# Side-chain replacements in a minibinder for S-adenosylmethionine decarboxylase

The target, S-adenosylmethionine decarboxylase proenzyme from Parvarchaeum: MKKRFKKSNVFESNLVPVIGKHMFGNLWDIDDSILKNLELLKNVVIEAAKTGNLHIIDIMERQFNQKDSPDLGGVSIIALITESHISLHTWPESRYATVDIYSCGSESNPVMAFDYIVSVLKPVSYKVFSADRSTISEKNDSKVFNNL

The starting design, a 94-residue minibinder: RRGRKLSNDEIEREYFEFKEAMAEVEAEHGRPASPEARALMIQIFVLVAFQPPPGEARAAGRELIERFEALSPEDRAIVLALSGEELEEFRRAQ

Here is the predicted structure of the unmutated complex.
């Protein structure tokens, strides 16, 4: 019954090992004046990247109006970094924000970058998730789903 | 001056210890630092910990000195208590 399973060929293909870490989270009950301040939030993303030793290549930002109002609303910021990204999205009307920090690299620290964002935005509560994105071979990972 | 280069795990551990030290200095001064001063102290730690190449380090150090000079006297006192030696090293490197 052996299917002649070859182990993943990661090391046979001479691929450089990837140390990927994804930190993401939900931030609740943030001062809405912070969440609609585009320039402040852009600076928060830039400083968070520095804190995590993440090198920004390019950054895009957009600010929207509140629903059914000319008042300034939420902000979306996406920073392309050398080996992945940082994103920050805010909903001032809900006092809510989401953060994504994905980085591949042994010298980057997404945990410190995430912590910096939390320290500045000061949510009353938050939930953080982390995922290991370093497993190139499916055989070395758990909870694999197959696509037909 | 550059010390021994720390591993990423060591830097992360020292970062959280640094945040505790920052809170202790704030308590000793009877007030929290402003958001700008806290960000500055963190960026001083980061520059020392990650040790970028000398040209980048000099430019980053100069920017941090300028941010320090723009702080209120009360915030400057807190920053000096925690990060004063590092600021002096940045000045000497200019």
């Amino acid at each position: 019954m052996k299917k002649r399973f070859k182990k993943s060929n990661v090391f046979e293909s001479n691929l450089v090992p990837v140390i990927g870490k994804h930190m993401f989270g939900n931030l609740w009950d943030i001062d809405d004046s912070i969440l609609k301040n585009l320039e402040l939030l852009k600076n928060v993303v830039i400083e968070a990247a520095k804190t995590g030793n993440l090198h920004i290549i390019d950054i895009m930002e957009r600010q929207f109006n509140q629903k059914d109002s000319p008042d300034l609303g939420g902000v979306s910021i996406i920073a392309l970094i050398t080996e992945s990204h940082i994103s920050l999205h805010t909903w001032p009307e809900s006092r809510y924000a989401t953060v994504d920090i994905y980085s591949c690299g042994s010298e980057s620290n997404p945990v410190m970058a995430f912590d910096y964002i939390v320290s500045v935005l000061k949510p009353v509560s938050y939930k953080v998730f982390s995922a290991d994105r370093s497993t190139i071979s499916e055989k070395n990972d758990s909870k694999v789903f197959n696509n037909l | 001056r550059r010390g021994r280069k720390l591993s990423n795990d060591e830097i992360e551990r020292e970062y959280f210890e640094f945040k505790e030290a920052m809170a202790e200095v704030e308590a000793e001064h009877g007030r929290p630092a402003s958001p700008e001063a806290r960000a500055l102290m963190i960026q001083i730690f980061v520059l020392v910990a990650f040790q970028p190449p000398p040209g980048e380090a000099r430019a980053a150090g100069r920017e941090l000195i300028e941010r320090f000079e723009a702080l209120s006297p009360e915030d400057r006192a807190i920053v000096l208590a925690l990060s004063g030696e590092e600021l002096e090293e940045f000045r000497r490197a200019q």

The site centered on the target's helical stretches E47–G52 and V111–L121, with loops bearing N53, S106–N109 and K122 alongside. The binder faced it mainly with its first two helices. All structures and outcomes here come from a prediction model, and real binding may differ.

Each variant was compared with the parent sequence, the best design up to that point.

## E12->D

E12->D was predicted to impair binding severely. In the binder's first helix, E12 had hydrogen-bonded to target N109 and lain against V111 and M112. With aspartate, the model found no reliable binding arrangement. The charge was unchanged, so the shorter reach was the likely problem.

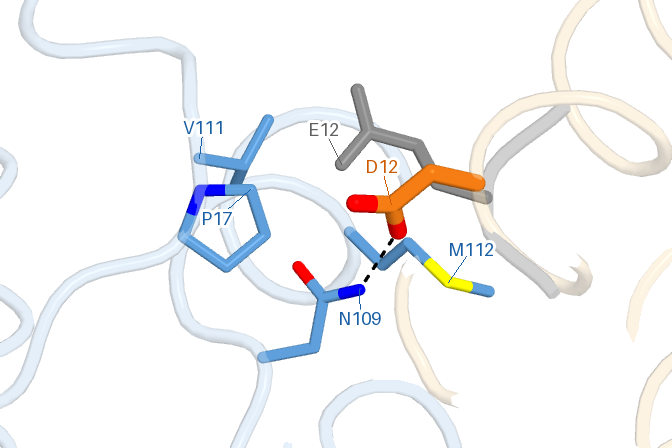
E12->D near target N109, V111 and M112, with the old side chain gray, the new one orange and target residues blue. Each close-up shows one of several predicted models, with close polar atoms joined by dashes; the text goes by what most predictions agree on, which may be fewer bonds.

## Y15->R

Computed binding fell sharply with Y15->R. One turn further along the helix, the tyrosine had rested on target T51, M112 and D115 and hydrogen-bonded to D115. Arginine could in principle pair with that aspartate, yet no dependable complex emerged, suggesting that the aromatic ring mattered.

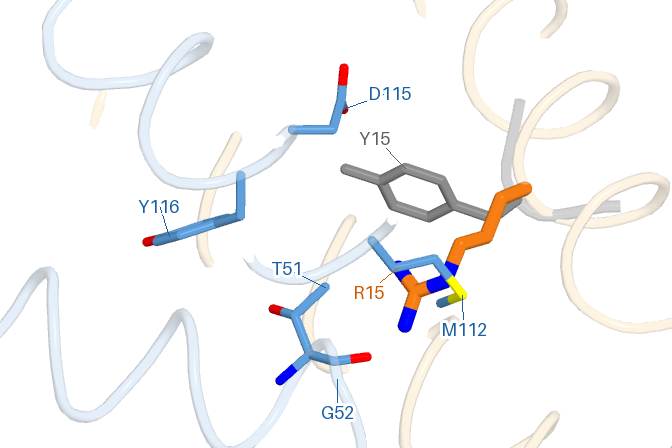
Y15->R laid onto the parent's pose, with target T51, M112, D115 and Y116.

## F50->R

The F50->R variant scored above the parent sequence. In the binder's second helix, phenylalanine had touched target N53 and M112. Arginine kept the N53 contact and gave up M112, but hydrogen-bonded to the backbone of target T51, which probably suited this partly polar spot. Elsewhere, binder K5 lost its salt bridge to target E107, and binder N8 exchanged a hydrogen bond to N109 for contact with E107. This variant became the parent sequence.

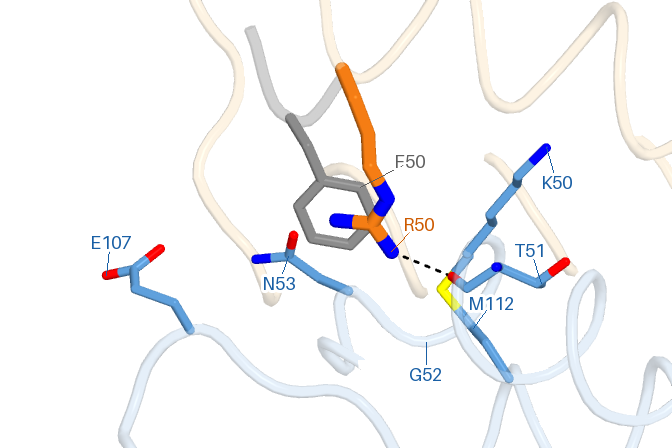
F50->R beside target T51, N53 and M112.

## F16->N

F16->N was predicted to bind worse. The ring, in the first helix, had covered target V111 and D115, whereas the small, polar asparagine only grazed D115. Binder Y15 and K19 also lost their hydrogen bonds to target D115 and S119, respectively. New contacts with target I34, Y116 and V120 apparently did not compensate.

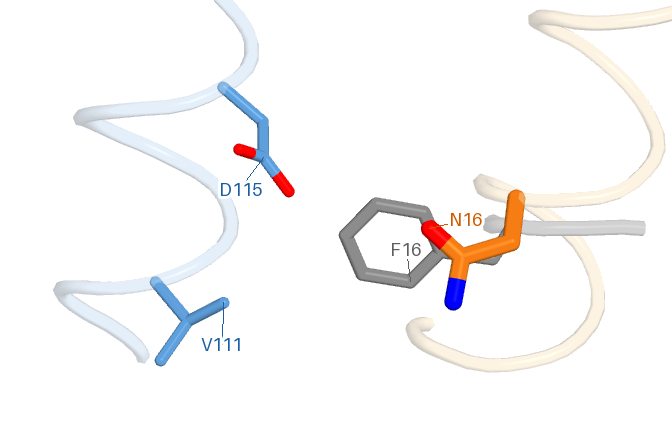
F16->N with target V111 and D115.

## R38->H

R38->H left computed binding about the same. From the second helix, arginine had hydrogen-bonded to the backbone of target S119 and leaned on K122, while histidine simply rested against S119. The lost hydrogen bond may have been offset by removing a positive charge near the lysine. R38 was retained.

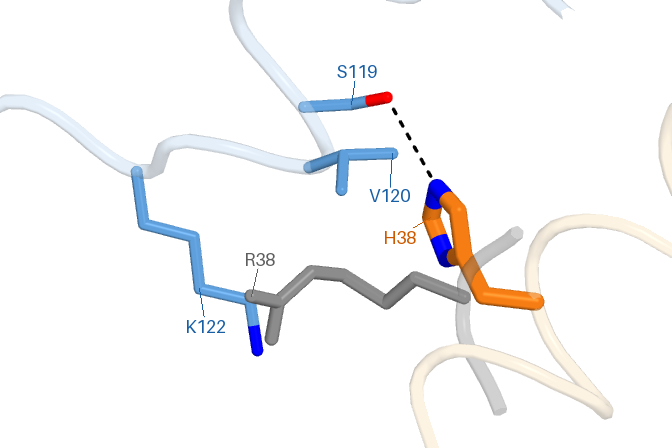
R38->H near target S119, V120 and K122.

## A81->P

By the model, A81->P made the design more likely to bind. Neither residue, in the binder's fourth helix, made lasting contact with the target, so the contacts did not explain the gain. Proline restricts the backbone and might have acted through the binder's own fold. The replacement joined R50 in the parent sequence.

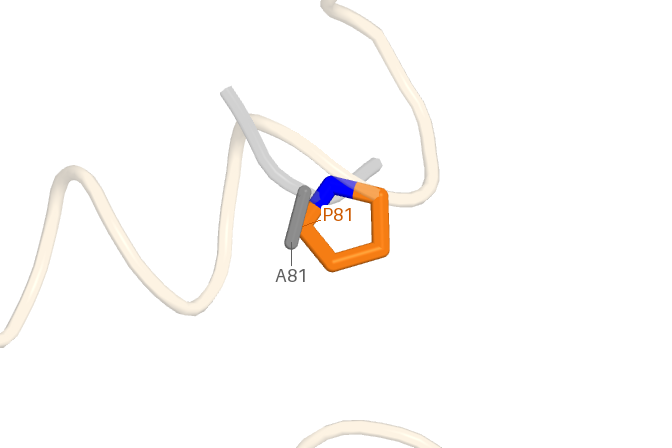
A81->P, with no target residue close enough to be drawn.

## N8->Q

N8->Q scored far below the parent sequence. Near the start of the first helix, asparagine had hydrogen-bonded to the backbone of target S106 and S108. The longer glutamine bonded instead to E107 and N109. Although it still found partners, the original fit of a short amide to the loop backbone seemed to matter much more.

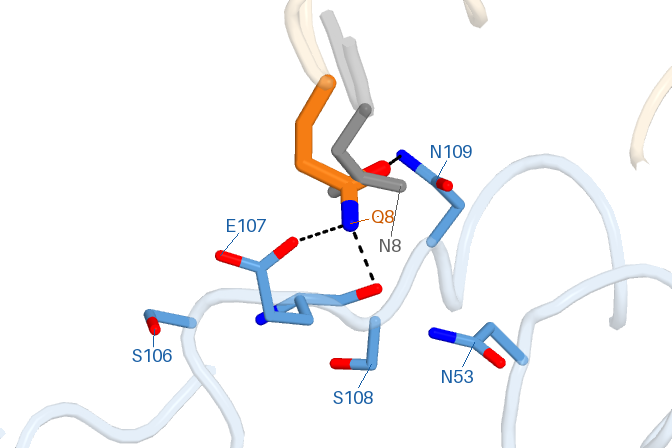
N8->Q against the target loop from S106 to N109.

## E12->K

With E12->K, computed binding went down steeply. The parent's glutamate had hydrogen-bonded to target N109 and touched M112, but the lysine variant could not be placed with confidence. Lysine has length, yet it reverses the charge and cannot accept a hydrogen bond. Together with the aspartate result, this suggested a need for both the reach and the carboxylate of glutamate.

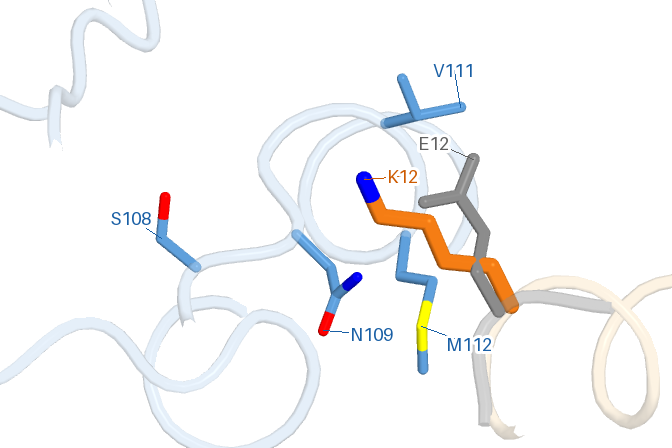
E12->K laid onto the parent's pose, with target S108, N109, V111 and M112.

## F16->V

The model rated F16->V less likely to bind. Valine kept none of the ring's contacts with target V111 and D115, and binder A39 lost touch with target Y116. Hydrophobic character alone appeared insufficient in so short a side chain.

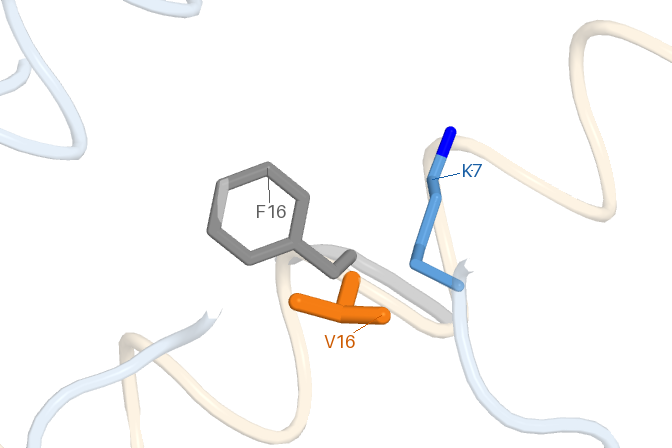
F16->V with the old binder laid onto the new pose, and target K7 drawn.

## P35->Q

P35->Q was predicted to bind much worse. Early in the second helix, proline had only brushed target V120, and with glutamine the model settled on no credible complex. A polar amide may have been poorly suited to this nonpolar neighbor.

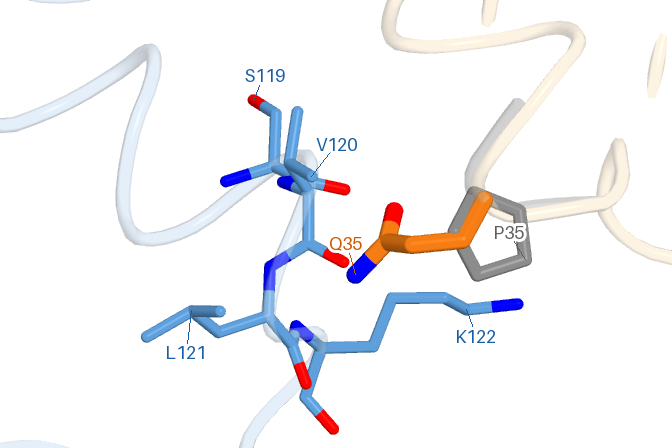
P35->Q laid onto the parent's pose, with target S119, V120, L121 and K122.

## A39->L

A large drop in computed binding followed A39->L. The second-helix alanine had sat against target Y116, and the leucine variant had no well-defined placement. A methyl group probably filled the available room, so that a bulkier side chain crowded the tyrosine.

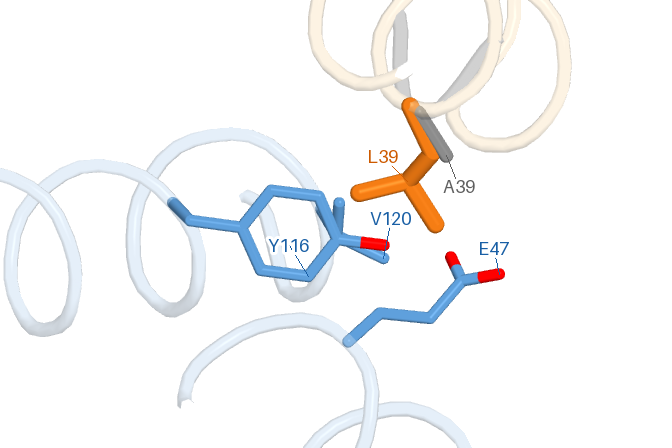
A39->L laid onto the parent's pose, with target E47, Y116 and V120.

## A33->I

A33->I scored below the parent sequence. Neither residue, in the loop before the binder's second helix, consistently touched the target. Binder Q43 lost contact with target E47 while binder E12 gained contact with V111, but these distant shifts offered no clear explanation.

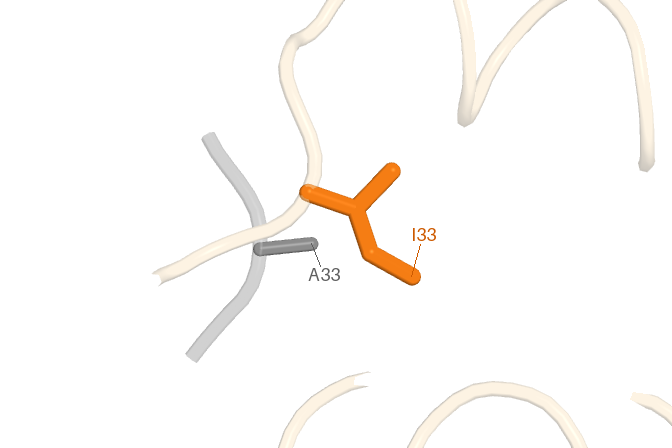
A33->I, with no target residue near enough to be shown.

## F16->R

F16->R was predicted to impair binding. Arginine formed no lasting contact where the ring had met target V111 and D115, despite the acidic partner nearby. With polar, small hydrophobic and long charged replacements all scoring lower, the broad aromatic face seemed to be what this patch favored.

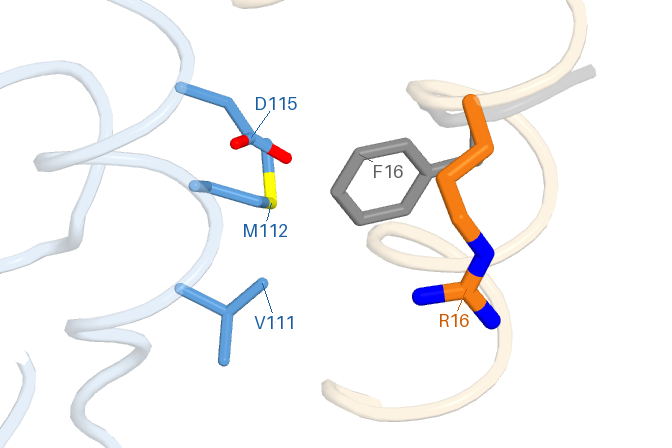
F16->R near target V111, M112 and D115.

## A33->G

By the model, A33->G was far less likely to bind. Alanine had made no steady contact with the target, yet the glycine variant yielded no trustworthy complex. Glycine loosens a backbone and branched isoleucine constrains it differently, so both may have disturbed a loop shape that alanine supported.

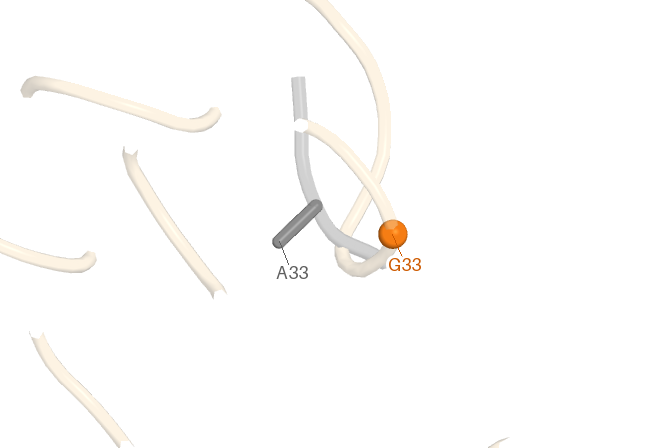
A33->G laid onto the parent's pose, with no target residue within drawing distance.

## P35->M

Computed binding went up with P35->M. Where proline had merely skimmed target V120, methionine lay against both L40 and V120, and binder E12 also gained contact with target V111. Methionine resembles glutamine in length, so their opposite outcomes pointed to nonpolar character as the deciding property. This replacement was kept.

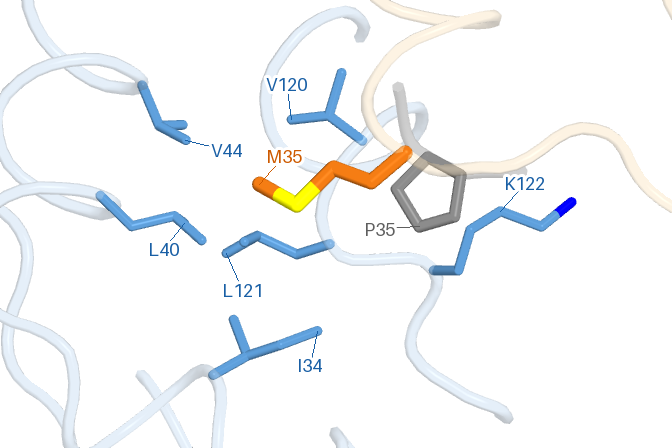
P35->M among target I34, L40, V44 and V120.

## The final design

The best design carried F50->R/A81->P/P35->M. It scored far above the starting design, and its interface was predicted with confidence.

Final sequence: RRGRKLSNDEIEREYFEFKEAMAEVEAEHGRPASMEARALMIQIFVLVARQPPPGEARAAGRELIERFEALSPEDRAIVLPLSGEELEEFRRAQ

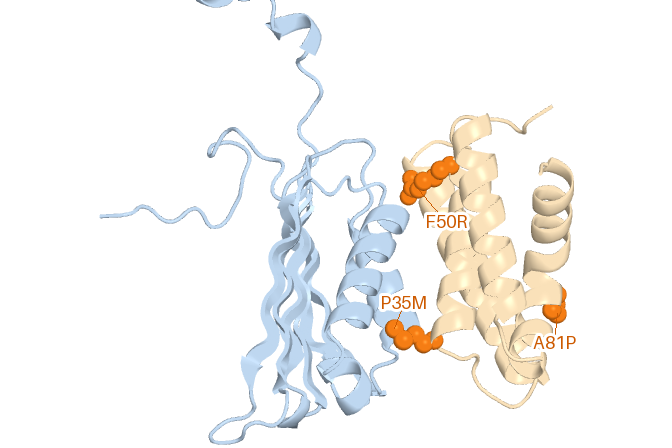
The final complex, with the target pale blue, the binder pale orange and the side chains that differ from the start as orange spheres.

## What the target wanted from a binder

Along the binder's first helix, the predictions favored a short amide at position 8 for the backbone of target S106 and S108, and glutamate at 12 for N109. Aromatic rings were preferred at 15 and 16, over target V111, M112 and D115.

Along the second helix, they favored a long nonpolar side chain at 35 for target L40 and V120, a small one at 39 against Y116, and arginine at 50 for the T51 backbone. Position 38 accepted arginine or histidine. Binder I11, K19, I42, Q43, V46 and R67 completed the modelled interface but were never varied. Away from it, alanine at 33 and proline at 81 were preferred.

The predictions argued against lengthening residue 8, shortening or reversing the charge of residue 12, removing either ring, placing a polar amide at 35 and adding bulk at 39.